The target was the lasso peptide biosynthesis B2 protein from Bacteroides, or possibly one domain of it.

Target sequence: MRSNRKKVRYLYKFAQISFKEKMFLLEAVYFLLYFEAYLYFASFHSCIKKLQVRNTEMRDNVELLKTVKVAIRRGNKLAFWDNKCLVCSLAARRMLEKRGISSTLHLGVRYASAHEMEAHSWLTVGDFHVTPNTDNSFKEIHQL

The binder was a nanobody of 112 residues, numbered sequentially along its chain, as was the target.

Starting nanobody: EVQLVESGGGLVQAGGSLRLSCVASGIGFGMLFMAWYRQPPGNERDWVATIVFDVARYADSVKGRFTVSRDNAKNTLYLQMNSLEPEDTATYYCWDSNRKIWGQGTLVTVSS

The predicted pose of the binder on its target:
């Protein structure tokens, strides 16, 4: 019987993250909510045009990439609704864009059965996966 | 609420063509992660084509004969079906992978 201890453990872990990490978490939560609402209510066509980013020279900032990755993961765990992979990737991309880092948004598909297609998106900077391609099970069909 | 409504089905002679439409009603959104499926009479639903952004893929049985396209301004997905064969007879459905909703279906019958 560890239900209360698990809740205390999450609070303890949350309290131990730095002020900088807390601010990144708040930003991640904000953009997760923003893109969830945007994709639900707005034309995705306009969203796609804003998501196209020219490939620019990658900046060497692995610490920032890890911070954003962790912030998005933490924000997604704190949400009481499931955030879709695209929302996570868009939020991460926006956070990186604000900090001058270009990223590649990957779009892929897999067939869960002969009767159901699943689409997935994931975000990379170079070889670094800011958001994951779930066990590499999705085949990429497009990049942005 | 958002609904997908297919149209354009009907009876056509073998070798003929039809163009199916799938329109999203309600709040406008891009139809970016979309697919066409079909259910032949008495059989399970089979994948026909997928479009993700501007990239289309097709089942081998329809490759070269069917073309999927999208008009994002009208929130409409199209399936152009050429060189139709009796084996193409089915109820055709559009699928929104992102929102996980199906259209109601439109029946296509290809006569010999």
């Amino acid at each position: 019987m560890r239900s209360n201890r698990k809740k205390v453990r999450y609070l303890y872990k949350f309290a131990q993250i730095s002020f900088k990490e807390k601010m990144f978490l708040l930003e991640a939560v904000y953009f997760l909510l923003y893109f969830e609402a945007y994709l639900y209510f707005a034309s995705f066509h306009s969203c796609i045009k804003k998501l196209q980013v020219r490939n620019t020279e990658m900046r060497d900032n692995v610490e920032l990439l890890k911070t954003v990755k962790v912030a998005i993961r933490r924000g997604n765990k704190l949400a009481f609704w499931d955030n879709k992979c695209l929302v996570c990737s868009l939020a991460a991309r926006r956070m990186l864009e604000k900090r001058g880092i270009s990223s590649t948004l990957h779009l892929g598909v897999r067939y869960a059965s002969a009767h159901e297609m699943e689409a997935h998106s994931w975000l990379t900077v170079g070889d670094f996966h800011v958001t994951p391609n779930t066990d590499n099970s999705f085949k990429e069909i497009h990049q942005l | 609420e958002v609904q997908l409504v297919e149209s354009g089905g009907g009876l056509v002679q073998a070798g003929g063509s039809l163009r199916l439409s799938c329109v999203a009603s309600g709040i406008g959104f891009g139809m970016l992660f979309m697919a066409w499926y079909r259910q032949p009479p008495g059989n399970e639903r089979d994948w026909v084509a997928t479009i993700v952004f501007d990239v289309a893929r097709y089942a081998d049985s329809v490759k070269g004969r069917f073309t999927v396209s999208r008009d994002n301004a009208k929130n409409t997905l199209y399936l152009q079906m050429n060189s139709l064969e009796p084996e193409d007879t089915a109820t055709y459905y559009c699928w929104d992978s992102n929102r996980k909703i199906w259209g109601q279906g439109t029946l296509v019958t290809v006569s010999s």

The site on the target combined helical residues, including Phe44, Ile48 and Leu86, with strand residues such as Leu107, Val109, Met117, Ala119 and Ile141. Much of it was hydrophobic, although it also offered backbone groups for hydrogen bonding and a loop bearing His115.

All complexes were modeled, and all binding outcomes were predictions drawn from them, not measurements. Each variant was compared with the parent sequence, the best design up to that point.

## Variant 1: I27F/G28I

According to the prediction, the I27F/G28I variant bound about as well as the parent sequence. In CDR1, Ile27 had only grazed the target's Tyr40, whereas Phe27 packed against it. Position 28 made no steady contact as glycine or isoleucine. The added aromatic contact brought no evident benefit, and neither swap was kept.

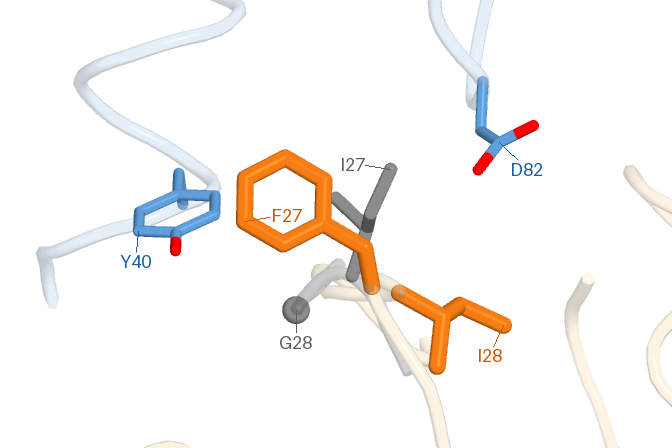
I27F/G28I near target Tyr40 and Asp82, with old side chains in gray, new ones in orange and target residues in blue. These views use one predicted model apiece and draw its polar contacts as dashes; only those that persist from model to model count as bonds in the text.

## Variant 2: F33H/F53L

The predicted effect of F33H/F53L on affinity was detrimental. Phe33 in CDR1 had rested on the target's Leu86 and Ala119, and Phe53 in CDR2 on its Phe44, Ile48, Leu107 and Leu144. The variant could not be positioned reliably, so its contacts were unknown. A more polar ring and a smaller side chain may both have covered this oily surface less well. The pair was dropped.

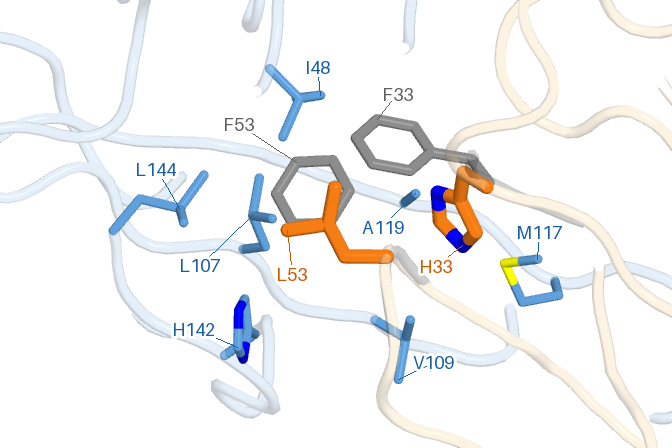
F33H/F53L laid onto the parent's pose, with target Ile48, Leu107, Ala119 and Leu144.

## Variant 3: F29G/W95Y

Once F29G/W95Y was introduced, the modeled nanobody became neither a tighter nor a weaker binder. Phe29 in CDR1 had lacked a steady partner, and Gly29 only brushed the target's Leu39 and Tyr40. In CDR3, Tyr95 lost the packing and backbone hydrogen bond that Trp95 had made with target Met117. The binder's Trp47 now reached Met117, perhaps compensating. The parent sequence stood.

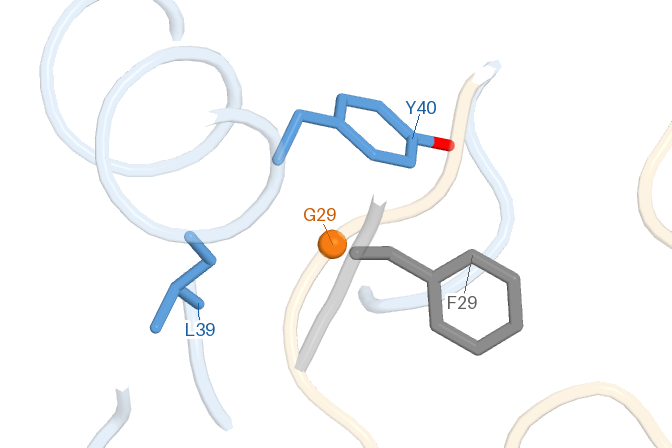
F29G beside target Leu39 and Tyr40.

## Variant 4: V52I/R99K

With V52I/R99K, computed binding was essentially unaffected. Val52 in CDR2 had touched the target's Leu107 and Ile141, while Ile52 touched Leu107 and Ala119, trading one hydrophobic neighbor for another. Position 99 in CDR3 made no lasting contact with either basic side chain. Neither swap was retained.

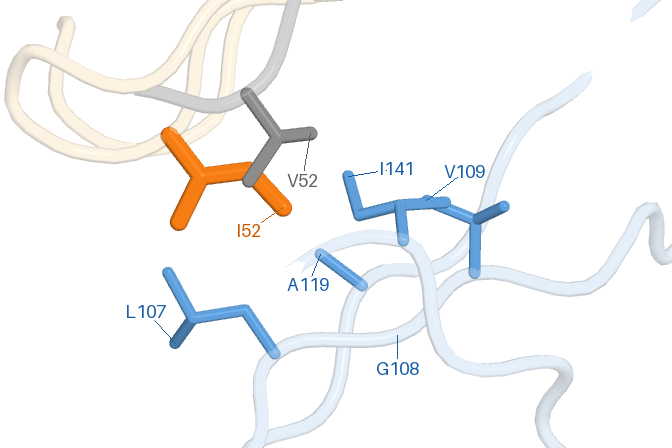
V52I among target Leu107, Ala119 and Ile141.

## Variant 5: I27V/F33Y

The calculation for I27V/F33Y gave about the same binding as before. The binder's Ile27 had barely reached target Tyr40, and its Phe33 had packed on Leu86 and Ala119. Both swaps were chemically conservative, but the variant's placement was too uncertain to show what the new side chains did. The parent sequence remained.

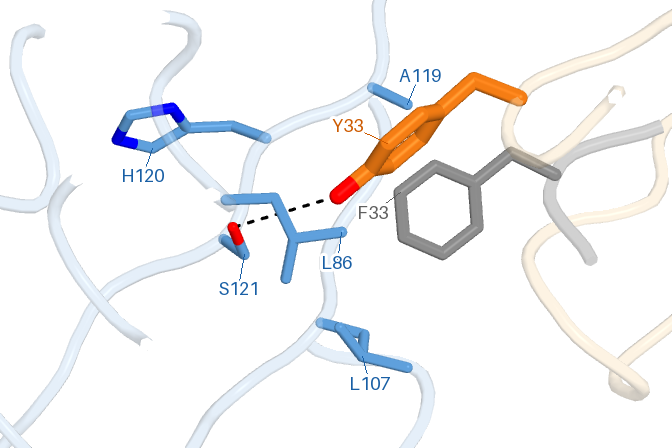
F33Y with target Leu86, Leu107, Ala119, His120 and Ser121.

## Variant 6: F33Y/R99L

The F33Y/R99L variant was predicted to bind no differently from the parent sequence. Where Phe33 had met the target's Leu86 and Ala119, Tyr33 packed on Cys85, Ala119 and His120 and hydrogen-bonded to Ser121. Leu99, like the arginine before it, had no steady partner. A buried hydroxyl must give up its bonds to water, which may explain why the new bond brought no net gain. The pair was set aside.

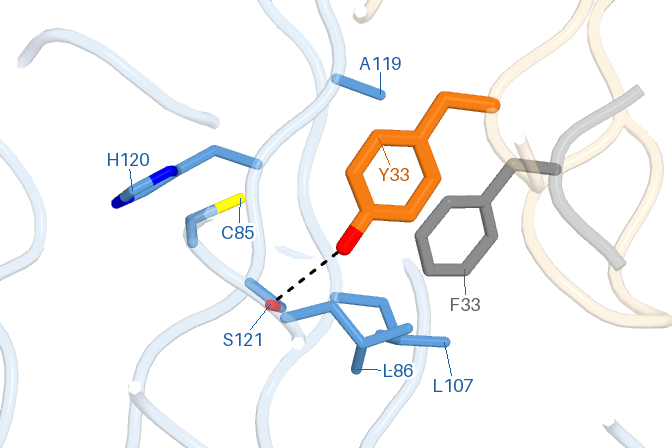
F33Y with target Cys85, Leu86, Ala119, His120 and Ser121.

## Variant 7: S97Y/N98E

The expected effect of S97Y/N98E on affinity was unfavorable. In CDR3, Ser97 had packed on the target's Met117 and hydrogen-bonded to the backbone of Ala119, while Asn98 skimmed Lys84. No dependable pose emerged for the variant, so the loss could not be traced to either the bulky ring or the new negative charge. Both swaps were discarded.

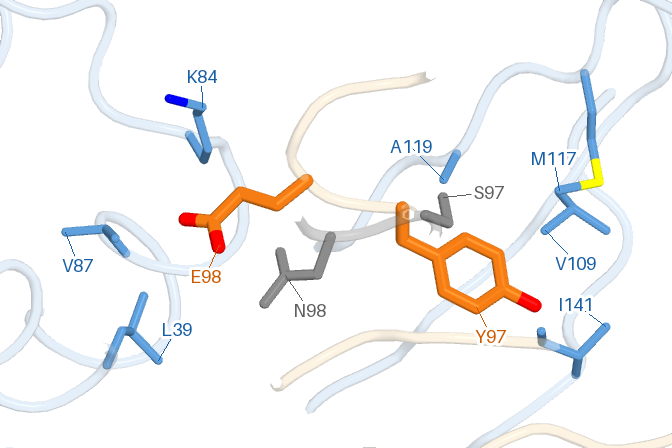
S97Y/N98E near target Lys84, Met117 and Ala119.

## Variant 8: L32V/V55L

After L32V/V55L, the nanobody was predicted to bind about as tightly as before. Leu32 in CDR1 had lain against the target's Phe44, and Val55 in CDR2 against His142. One side chain shrank and the other grew, both staying aliphatic, but the model was too uncertain to reveal their contacts. The parent sequence was unchanged.

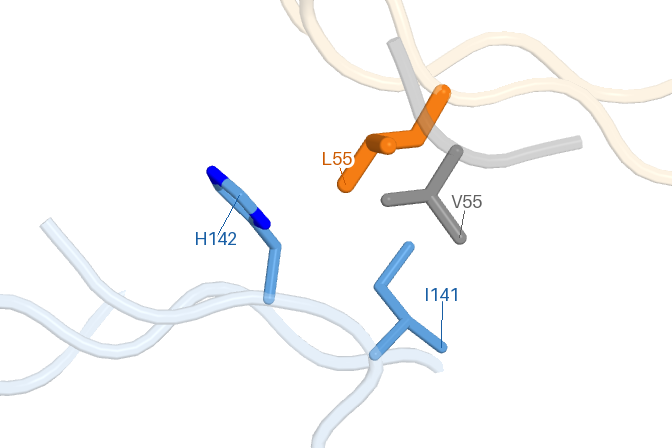
V55L beside target Ile141 and His142.

## Variant 9: R57L/N98L

Predicted binding was greatly enhanced by R57L/N98L. In CDR2, Arg57 had packed on the target's Ile141, and Leu57 reached Val109 as well. In CDR3, the marginal contact of Asn98 with target Lys84 gave way to Leu98 packing on both Lys84 and Leu86. In the framework, the binder's Asp46 gained a hydrogen bond to target His115, while Trp95 lost its bond to Met117.

Both swaps put hydrocarbon in place of a polar group beside hydrophobic target residues, a plausible source of the gain, although their shares could not be separated. This variant became the parent sequence.

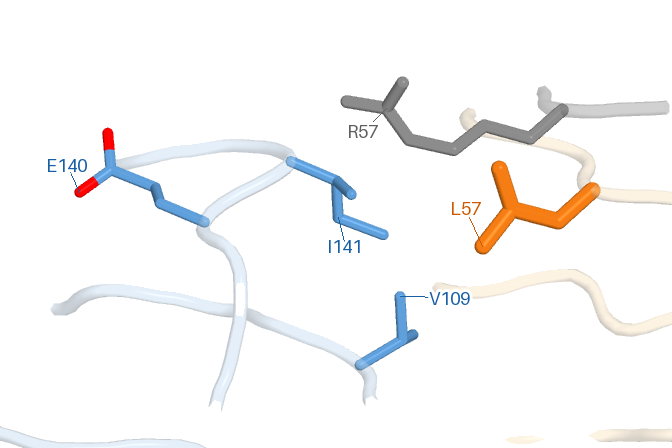
R57L next to target Val109, Glu140 and Ile141.

## Variant 10: S97Y/R99L

Tighter binding was computed for S97Y/R99L. In the new parent, Ser97 had no steady contact, whereas Tyr97 packed on the target's Glu118 and Ala119 and hydrogen-bonded to the backbone of Met117. Arg99 had bonded to the backbone of target Leu39, while Leu99 only grazed Lys84.

The contacts pointed toward the tyrosine, which offered the strand both a flat surface and a hydrogen bond. Yet each swap had appeared earlier without a gain, suggesting that the surrounding sequence mattered. Both were carried forward.

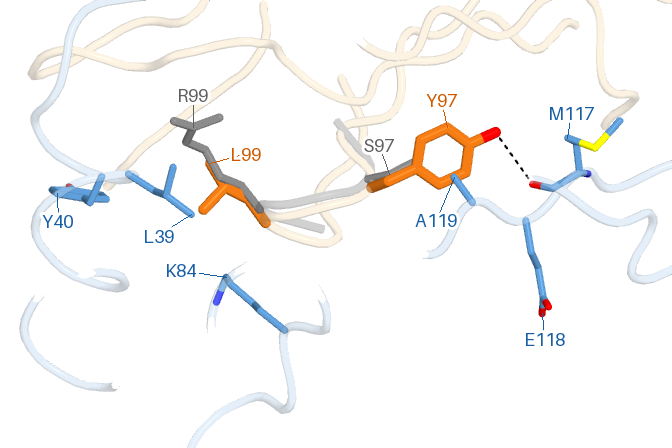
S97Y/R99L with target Leu39, Lys84, Met117, Glu118 and Ala119.

## Variant 11: L32I/L98F

According to the prediction, L32I/L98F bound worse than the parent sequence. Ile32 kept the contacts of Leu32 with the target's Phe44 and Cys47. Phe98 kept target Leu86 and added Leu107, while the binder's Val55 lost His142. These contacts did not readily explain the decline, though a rigid ring or altered branching may have fitted less comfortably. The swaps were not kept.

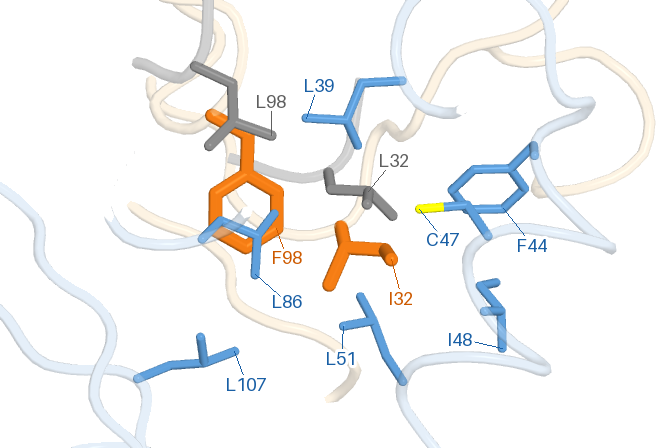
L32I/L98F among target Phe44, Cys47, Leu86 and Leu107.

## Variant 12: F33W/V52L

The modeled effect of F33W/V52L on affinity was beneficial. Phe33 had by now been packing only on the target's Leu107, but Trp33 spread across Cys85, Leu86, Leu107, Ala119, His120 and Ser121. Leu52 kept the contacts of Val52 with target Leu107 and Ile141 and added Ala119. The binder's Phe53 also reached Leu86, although its Glu44 lost target His115.

The broad indole and the longer aliphatic side chain probably filled the space between helix and strands more completely. The pair entered the parent sequence together.

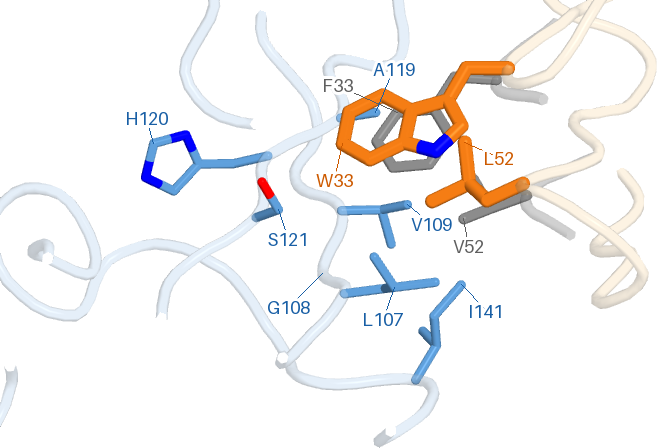
F33W/V52L against target Leu107, Ala119, His120, Ser121 and Ile141.

## Variant 13: L52S/L57F

Once L52S/L57F was introduced, the nanobody became a much weaker binder in the model. Leu52 had covered the target's Leu107, Ala119 and Ile141, but Ser52 scarcely reached Leu107. Position 57 moved from target Val109 to Ile141 on becoming phenylalanine. The small, polar serine likely left hydrophobic surface uncovered, though the ring may have contributed too. The variant was rejected.

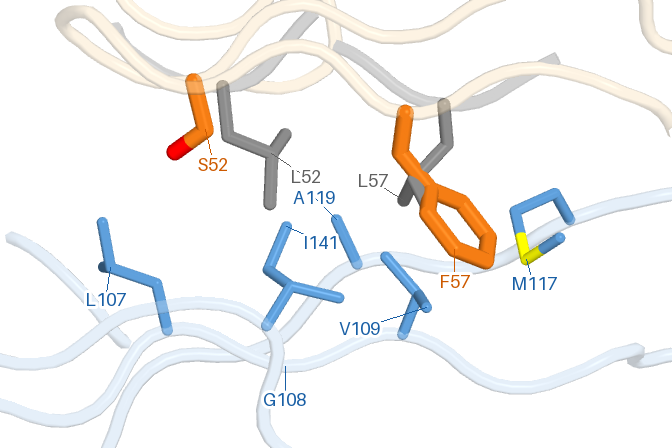
L52S/L57F with target Leu107, Val109, Ala119 and Ile141.

## Variant 14: F53D/D54W

Computed binding was diminished by F53D/D54W. In CDR2, Phe53 had nestled among the target's Ile48, Leu51, Leu86, Leu107 and Leu144, whereas Asp53 made only glancing contacts. Asp54 had packed on target Phe44, and Trp54 lay on His142 instead. A carboxylate is costly to bury among aliphatic side chains, and a ring one position along apparently could not make up for the lost phenylalanine. Neither swap survived.

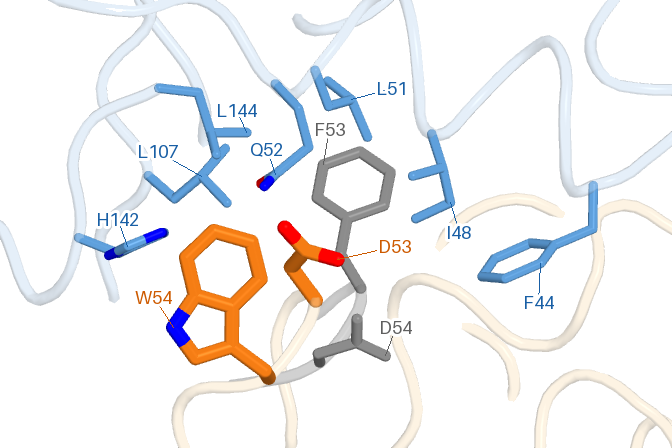
F53D/D54W near target Phe44, Ile48, Leu51, Leu107, His142 and Leu144.

## Variant 15: W33P/L98N

Far weaker binding was computed for W33P/L98N. Pro33 retained none of the tryptophan's broad packing, and Asn98 only brushed the target's Leu39 and Lys84, where leucine had packed on Lys84 and Leu86. The binder's Phe53 also lost Leu86. Uncovering that target leucine from several sides probably outweighed a new backbone hydrogen bond between binder Phe29 and target Tyr40. The parent sequence stood.

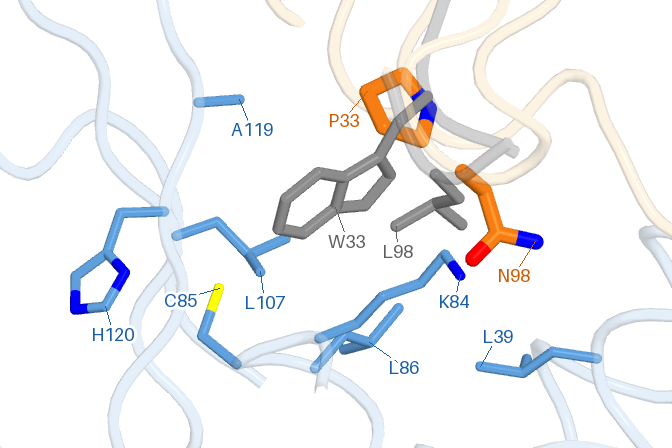
W33P/L98N with target Lys84, Cys85, Leu86, Leu107, Ala119 and His120.

## Variant 16: L52T/Y97I

The L52T/Y97I variant was predicted to bind far worse than the parent sequence. Thr52 held the target's Ile141 but lost Leu107 and Ala119. Ile97 kept Ala119 but gave up the tyrosine's packing on Glu118 and its hydrogen bond to Met117. The binder's Trp33 and Phe53 both lost target Leu86, suggesting that the smaller side chains also unsettled nearby packing. The pair was dropped.

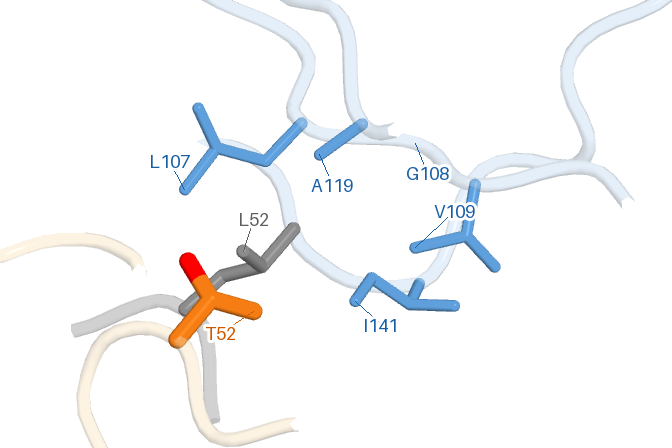
L52T beside target Leu107, Ala119 and Ile141.

## Variant 17: W33Q/L52Y

The expected effect of W33Q/L52Y on affinity was strongly detrimental. Gln33 barely reached the target's Leu86, giving up the tryptophan's extensive packing. Tyr52 preserved the leucine's partners and added packing and a backbone hydrogen bond with target His120. Those additions did not rescue the variant, plausibly because a flexible amide could not replace the indole, although the tyrosine was never tested alone. Neither swap was retained.

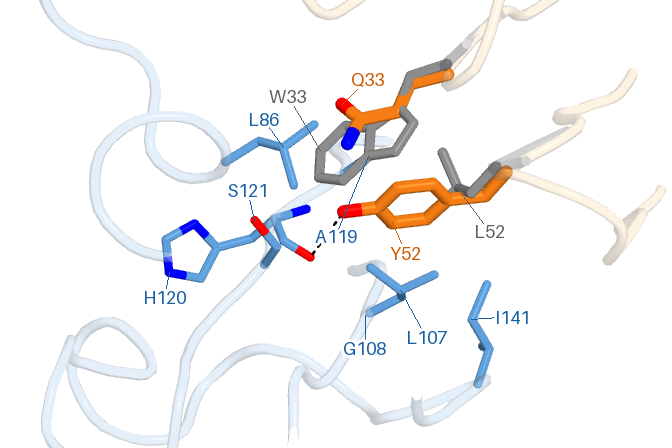
W33Q/L52Y among target Leu86, Leu107, Ala119, His120 and Ile141.

## Variant 18: G28D/L98S

With G28D/L98S in place, the nanobody became a far weaker predicted binder. Gly28 had lightly touched the target's Tyr40 and Phe41, and Leu98 had packed on Lys84 and Leu86. Neither replacement held a steady contact, and the binder's Leu52 lost target Leu107. The result fitted a preference for leucine at position 98, though the added charge at 28 could also have mattered. The variant was discarded.

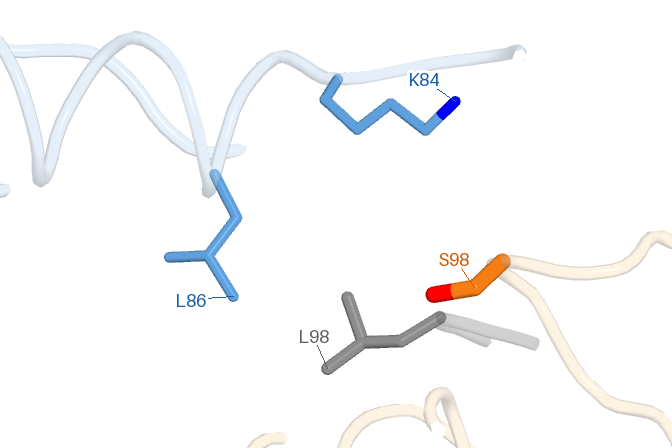
L98S near target Lys84 and Leu86.

## The resulting design

The best design was variant 12, which carried F33W/V52L/R57L/S97Y/N98L/R99L. It was predicted to bind far better than the starting nanobody, and its interface was modeled with confidence.

Final nanobody: EVQLVESGGGLVQAGGSLRLSCVASGIGFGMLWMAWYRQPPGNERDWVATILFDVALYADSVKGRFTVSRDNAKNTLYLQMNSLEPEDTATYYCWDYLLKIWGQGTLVTVSS

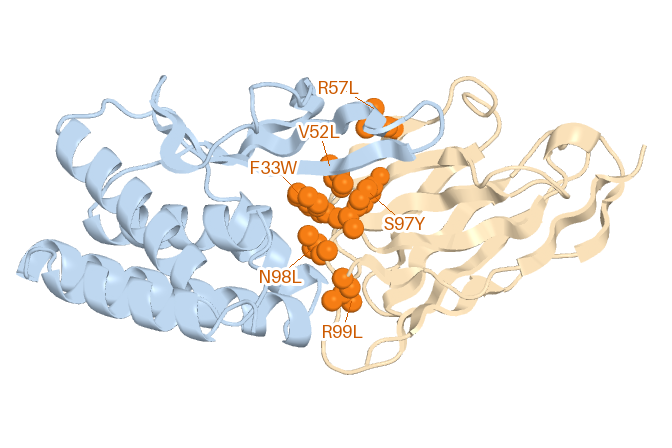
The final complex, with the target in pale blue, the binder in pale orange and side chains that differ from the start as orange spheres.

## What the target wanted

The predictions favored close hydrophobic coverage of the target's Leu86, Leu107, Ala119 and Ile141. On the binder, this meant a large aromatic at position 33, best supplied by tryptophan, leucine at 52, and phenylalanine at 53 reaching toward the target's Ile48 and Leu51. Leucines at 57 and 98 extended the coverage to target Val109 and Lys84. Tyrosine at 97, alongside Leu98, added packing and a hydrogen bond to the backbone of target Met117. Binder positions 27, 29 and 99 seemed more tolerant.

Because swaps came in pairs, these preferences were inferences. The predictions argued against small or polar replacements at binder positions 33, 52, 53 and 98, and against bulk for its own sake, since variants with Phe57, Phe98 or Tyr52 all fared worse. They favored side chains that matched the hydrophobic surface in shape as well as chemistry.